Scientist: The target is a putative pterin-4-alpha-carbinolamine dehydratase from Synechococcus: MARLLNDSELKELPSILPGWQVQDGKIKRTWRFNDFSEAFAFMVRVAMAAEQLGHHPDWSNSWNKVSIELVCHDLGGISDLDINLAKQINQICP

The starting nanobody, numbered sequentially along its chain, is: QVQLQESGGGSVQAGGSLTLSCAASGYTFNVSTMGWFRQAPGKENEGVAAISDDGGSTTYADSVKGRFTISRDNAKDTVYLRMNSLKPEDTAIYYCASSLFKSFPRESFSYWGQGTQVTVSS

Backbone model:
Amino acid sequence: MARLLNDSELKELPSILPGWQVQDGKIKRTWRFNDFSEAFAFMVRVAMAAEQLGHHPDWSNSWNKVSIELVCHDLGGISDLDINLAKQINQICP
Amino acid sequence: QVQLQESGGGSVQAGGSLTLSCAASGYTFNVSTMGWFRQAPGKENEGVAAISDDGGSTTYADSVKGRFTISRDNAKDTVYLRMNSLKPEDTAIYYCASSLFKSFPRESFSYWGQGTQVTVSS
Repeated sequence: MARLLNDSELKELPSILPGWQVQDGKIKRTWRFNDFSEAFAFMVRVAMAAEQLGHHPDWSNSWNKVSIELVCHDLGGISDLDINLAKQINQICP
Repeated sequence: QVQLQESGGGSVQAGGSLTLSCAASGYTFNVSTMGWFRQAPGKENEGVAAISDDGGSTTYADSVKGRFTISRDNAKDTVYLRMNSLKPEDTAIYYCASSLFKSFPRESFSYWGQGTQVTVSS
């Protein structure tokens, strides 16, 4: 079950999620790869992690650029599922 | 789905030893703080031990220091609690828990196992 982060957990985000920014009530990060094939391969690995977790990103891709936003729409904020997926994404591509 | 499964509980005489195991799946274990909690009959759930994601930091309740050891094997996605010199007051249901955060407050542990019973007879 997803739950919203409390204030102390929100303060930990820079430490536990390097590269992600808190903006507009969401966590966001952008990657640039060498080419489209590398960007797409990254997206495929993220998709597998998201499906296994049961929590999915709002994302876009243009050529070698992938932008990912995470939020729990049902709860209206940043949830523990968003953090879990973000950590898995960082494992895929630091 | 995140799942934690404890094992290794049972009955033992006072002064004996047990080792609990907790197998994790469905998330990135090697970047998660792991903890053991226990609940004795009629008492509040209390923290027993916790270990950082890389194993470099551990903390213990005063009542178990010197007797219990928490460790982890990130290759097997498993955390352990070795319990030596067991006392009747250690009788409780022991829960494995996982946190996505580095700090150890109980409210930050989001994923919990079902628990394993440890009974220590005098």

Colleague: All structures and effects here are computed predictions, not measurements.

Scientist: The binder's E107, in CDR3, only grazes the target's R3, N6 and E9. What does E107->Y do?

Colleague: It brings a large predicted loss, with no reliable binding arrangement. Such faint contacts don't explain why.

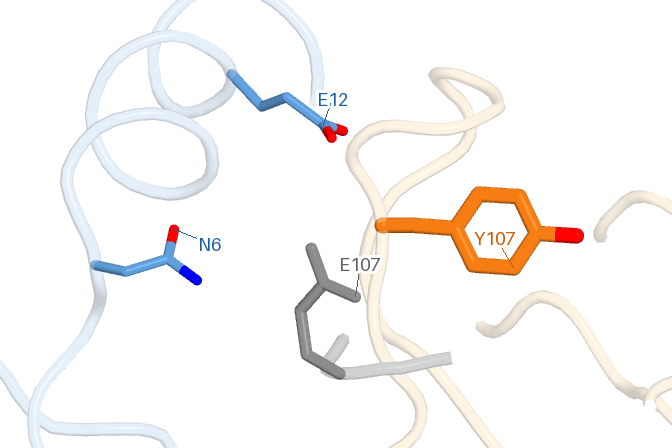
E107->Y overlaid on the earlier pose near N6 and E12, with the old side chain gray, the new orange and target residues blue. In every panel, a dashed line is a polar contact in that particular model; only those that persist from model to model count as bonds in the text.

Scientist: Back on the starting design, what about P105->D? That CDR3 proline has no lasting target contact.

Colleague: This mutant ranks better and is kept. D105 makes no lasting contact either, but the binder's K102 now meets target S15, while its S103 loses a hydrogen bond to E12. Removing the rigid proline may let the loop settle differently.

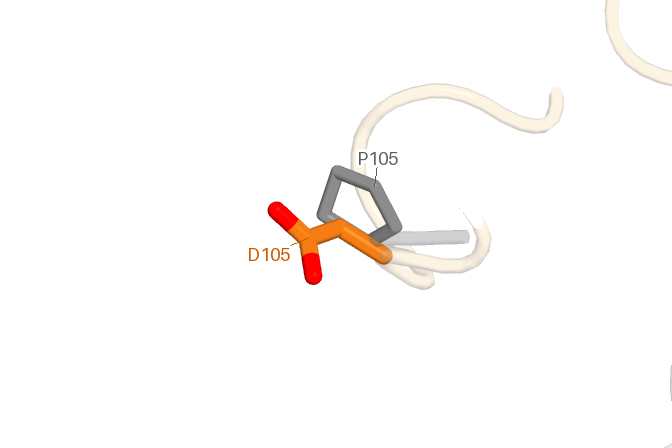
P105->D, with no target residue close enough to draw.

Scientist: The backbone of binder S103 still hydrogen-bonds to E12. And S103->I?

Colleague: It ranks about the same and isn't kept. Isoleucine rests against E12 and binder V31 gains contact with target Q91, but K102 leaves S15, so the changes may cancel.

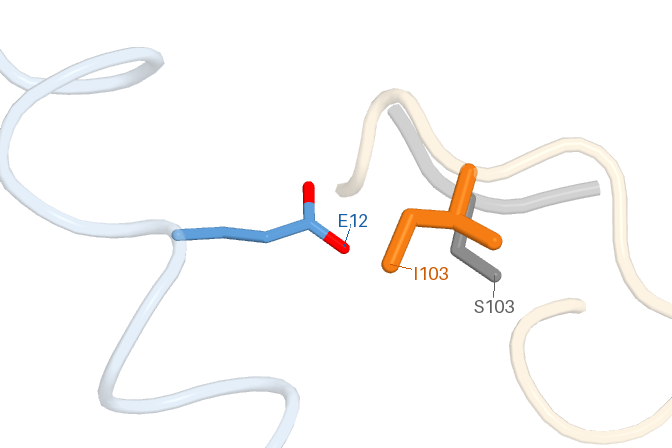
S103->I beside target E12.

Scientist: In CDR1, Y27 brushes target N84 and N30 brushes Q91. How do Y27->D and N30->D fare together?

Colleague: They give a predicted gain and are carried forward. D27 lies against Q88 and hydrogen-bonds through its backbone to Q91, D30 has no persistent contact, and binder S110 gains a hydrogen bond to target D80. CDR1 may fit this polar helix more closely, though neither mutation can be credited alone.

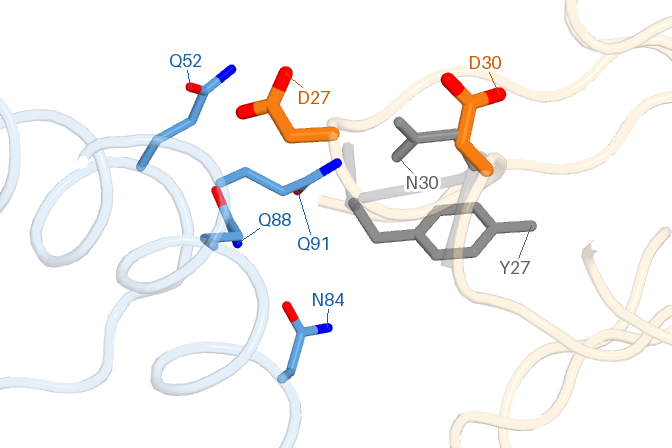
Y27->D and N30->D with target Q52, N84, Q88 and Q91.

Scientist: Next are V31->Y and S110->P. The valine touches target K87 and makes a backbone hydrogen bond to it, and the serine bonds to D80.

Colleague: That mutant is a much poorer predicted binder, with no dependable placement. Tyrosine may crowd the helix, or proline may distort CDR3 while removing a hydrogen-bond donor.

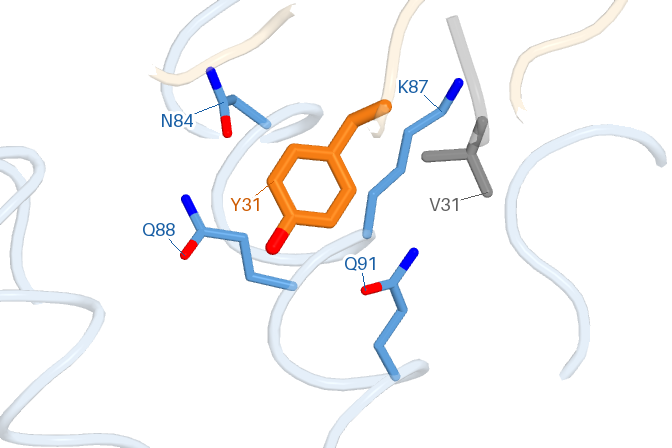
V31->Y with target N84, K87, Q88 and Q91.

Scientist: What about T28->V, S32->Y and S108->F? T28 skims the target's N84, K87, Q88 and Q91, S32 has no regular partner, and S108 hydrogen-bonds to E9.

Colleague: The trio outperforms in silico and becomes the best design so far. The pose shifts, with V28 against Q88, Y32 hydrogen-bonded to N84, and F108 across S8, E9 and E12. Binder D27 trades Q88 and Q91 for a bond to N84, Y111 bonds to D80, and F101 leaves I83. Covering the carbon stems of polar side chains plausibly helps, but the credit is shared.

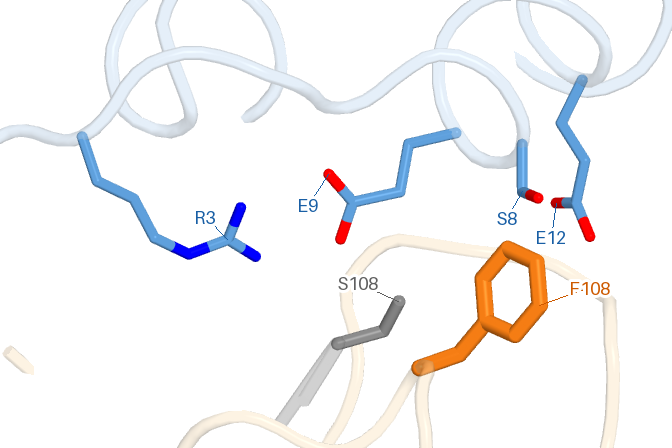
S108->F with target R3, S8, E9 and E12.

Scientist: Now D53->N, L100->T and Y111->R. D53, in CDR2, hardly reaches K87. L100 nestles against D80, I83 and N84 with a backbone bond to K87, and Y111 bonds to D80.

Colleague: The mutant ranks far worse, and its position is uncertain. Threonine may cover I83 less well than leucine, though the other mutations could also be responsible.

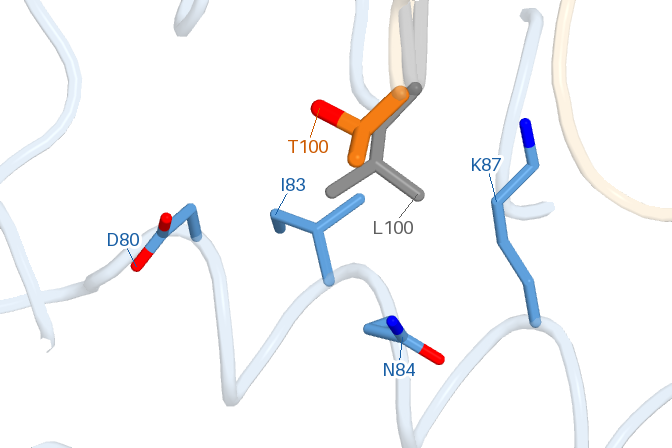
L100->T overlaid on the earlier pose, with target D80, I83, N84 and K87.

Scientist: Binder F101 lies against L5, E9, E12 and I16, F108 covers S8, E9 and E12, and S110 now bonds to R3. What happens with F101->L, F108->Q and S110->F?

Colleague: A much weaker binder is expected, and no convincing complex emerges. Both rings leave the target's first helix and the serine hydroxyl goes too, so any of these could matter.

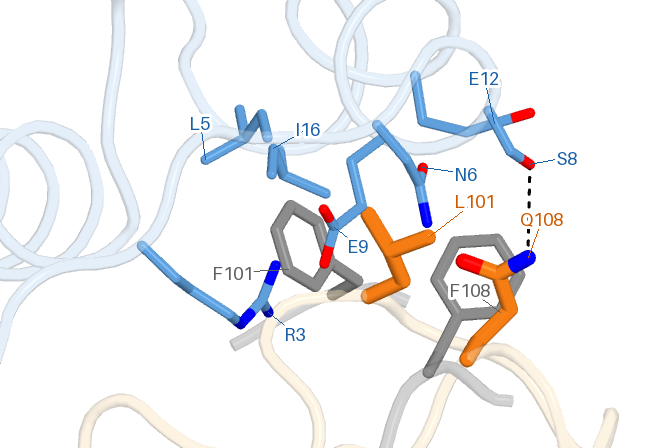
F101->L and F108->Q with target R3, L5, E9, E12 and I16.

Scientist: And D30->Y with F108->L? D30 only brushes Q91, while F108 spans S8, E9 and E12.

Colleague: The pair underperforms badly in silico. Y30 touches and hydrogen-bonds to Q88, binder D53 forms a salt bridge with K87, and S110 bonds to E9. But L108 misses S8, K102 leaves S15, and both K102 and S103 lose their backbone bonds to E12. The additions apparently can't offset CDR3's looser hold.

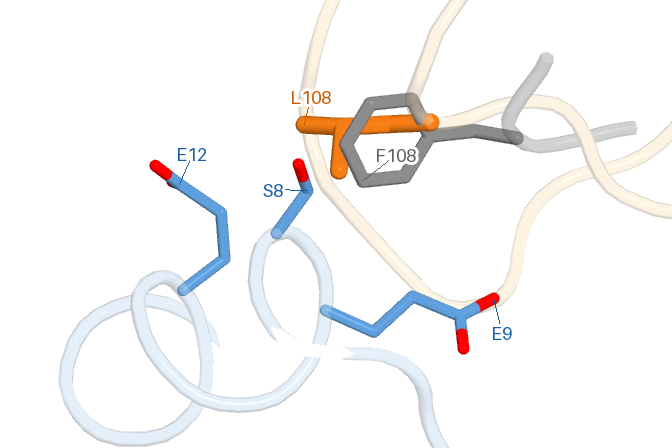
F108->L with target S8, E9 and E12.

Scientist: What about V31->I alone, where valine touches K87 and bonds to it through the backbone?

Colleague: It is a better predicted binder and becomes the best design so far. Isoleucine keeps both interactions and also reaches N84, while binder D30 gains a hydrogen bond to Q91. The extra carbon seems to fill space along the helix.

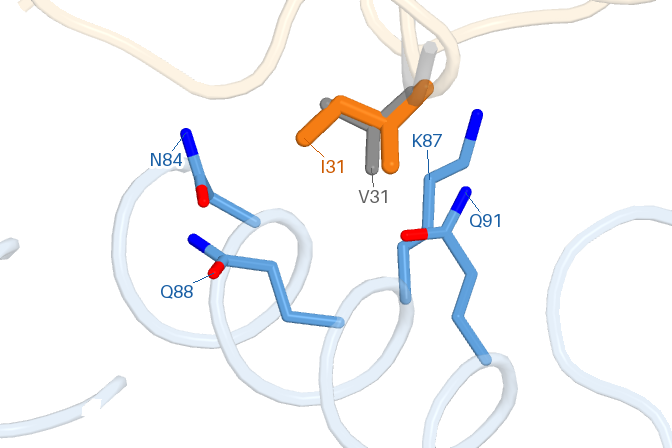
V31->I with target N84, K87, Q88 and Q91.

Scientist: Binder I31 sits against N84 and K87, and L100 against D80, I83 and N84. How do I31->E and L100->E do?

Colleague: The predicted loss is large, and the binder finds no clear placement. Despite the positive K87 nearby, burying carboxylates is probably costly, especially beside the acidic D80.

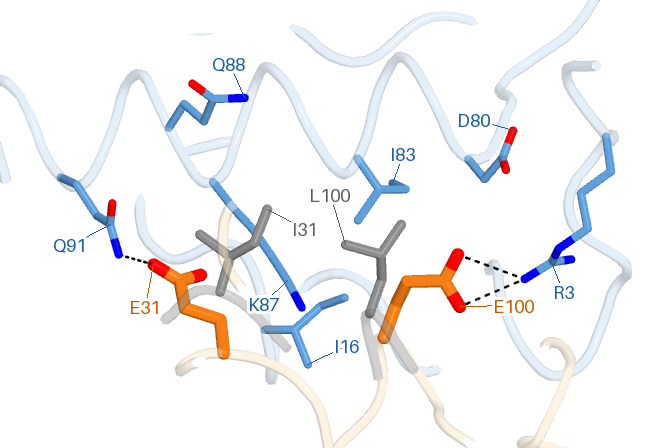
L100->E and I31->E with target R3, I16, D80, I83, K87, Q88 and Q91.

Scientist: Suppose the side chains stay nonpolar, with I31->L at the N84 and K87 contact and F108->V over S8, E9 and E12?

Colleague: That ranks worse. L31 keeps K87 but trades N84 for Q88, and V108 touches only E9. Binder K102 and E107 gain hydrogen bonds to S15's backbone and S8, respectively. Shape and reach seem to matter as well as hydrophobicity.

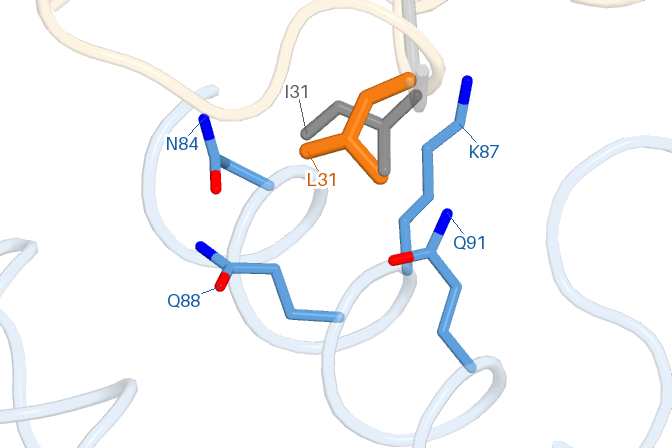
I31->L with target N84, K87, Q88 and Q91.

Scientist: Then F101->N, S103->A and Y111->L? F101 contacts L5, E9, E12 and I16, S103's backbone bonds to E12, and Y111 bonds to D80.

Colleague: This mutant is expected to bind far more weakly, with no trustworthy pose. Asparagine probably suits the nonpolar L5 and I16 poorly, and leucine lacks tyrosine's hydroxyl, but the effects can't be separated.

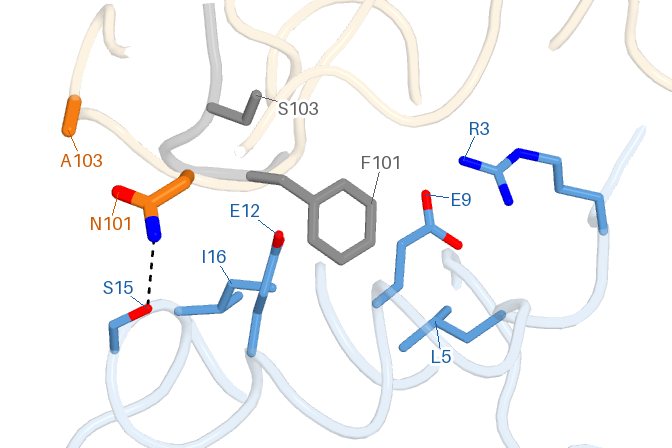
F101->N and S103->A with target R3, L5, E9, E12, S15 and I16.

Scientist: How about I31->R alone, replacing the isoleucine against N84 and K87?

Colleague: It ranks far worse, and the binding arrangement is unresolved. A long, positive side chain may both crowd this spot and repel K87.

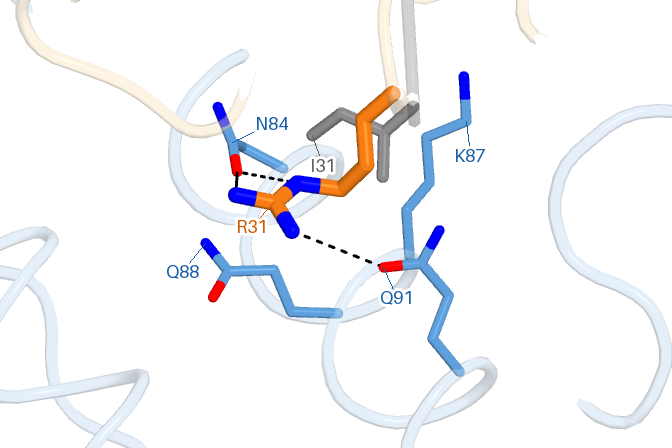
I31->R with target N84, K87, Q88 and Q91.

Scientist: And I31->F, Y32->E and S103->Q? I31 contacts N84 and K87, Y32 bonds to N84, and S103's backbone bonds to E12.

Colleague: Together they give a large predicted loss. E32 touches I16 and forms a salt bridge with K87, and Q103 bonds to E12, among other new contacts. But F31 has no stable partner, binder D27 and L100 lose N84, and V28 loses Q88. CDR1 seems to slip from its place on that helix.

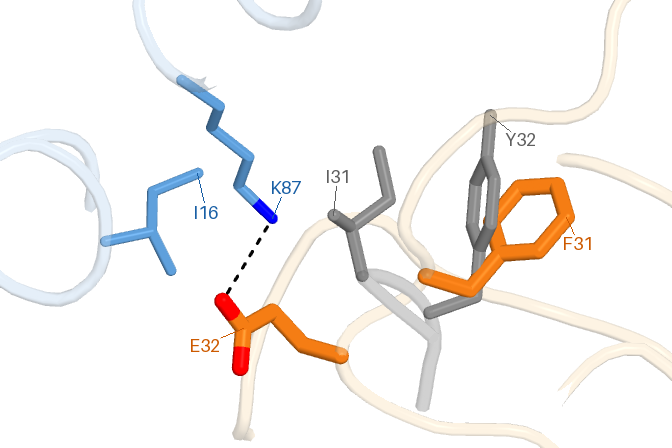
I31->F and Y32->E with target I16 and K87, the old binder overlaid on the new pose.

Scientist: Binder D27 hydrogen-bonds to N84. What does D27->S do?

Colleague: The mutant is a far poorer predicted binder. It adopts a different pose, with S27 bonded backbone to backbone with target M1. The aspartate may help hold CDR1 in register.

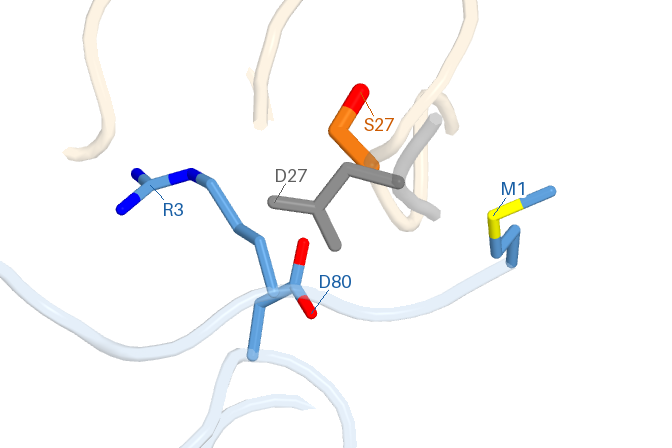
D27->S with target M1, R3 and D80, the old binder overlaid on the new pose.

Scientist: Which design is best overall?

Colleague: The one carrying Y27->D, T28->V, N30->D, V31->I, S32->Y, P105->D and S108->F. It ranks far better than the start, and its interface is predicted with confidence.

Its sequence is: QVQLQESGGGSVQAGGSLTLSCAASGDVFDIYTMGWFRQAPGKENEGVAAISDDGGSTTYADSVKGRFTISRDNAKDTVYLRMNSLKPEDTAIYYCASSLFKSFDREFFSYWGQGTQVTVSS

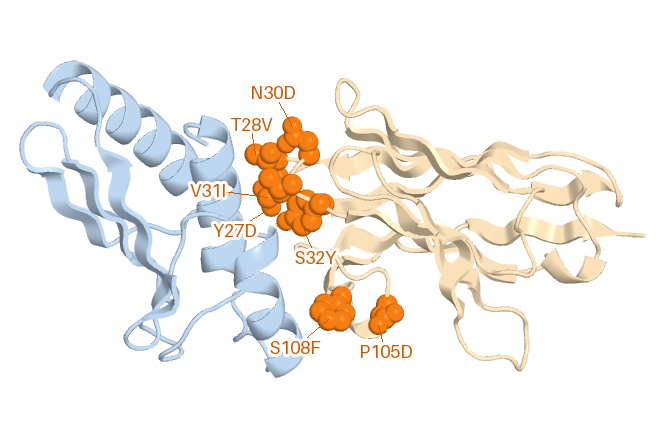
The final complex, with the target pale blue, the binder pale orange and side chains changed from the start as orange spheres.

Scientist: So what does this target want from a binder?

Colleague: The predictions favor nonpolar side chains laid along two largely polar helices, secured by hydrogen bonds. On the first, binder F101 covers L5, E9, E12 and I16, F108 covers S8, E9 and E12, and the backbones of K102 and S103 hold E12. On the other, they favor isoleucine at 31 against N84 and K87, and aspartate at 27 bonding to N84. V28, Y32, L100 and Y111 add contacts there, though, like the two phenylalanines, none is tested alone.

Aspartate is favored over proline at 105, and 103 tolerates isoleucine. The predictions argue against arginine at 31, serine at 27 and tyrosine at 107. Combined mutants also caution against rings or glutamate at 31, smaller residues at 101 and 108, and polar ones at 100. New salt bridges to K87 don't appear to compensate for lost packing and hydrogen bonds.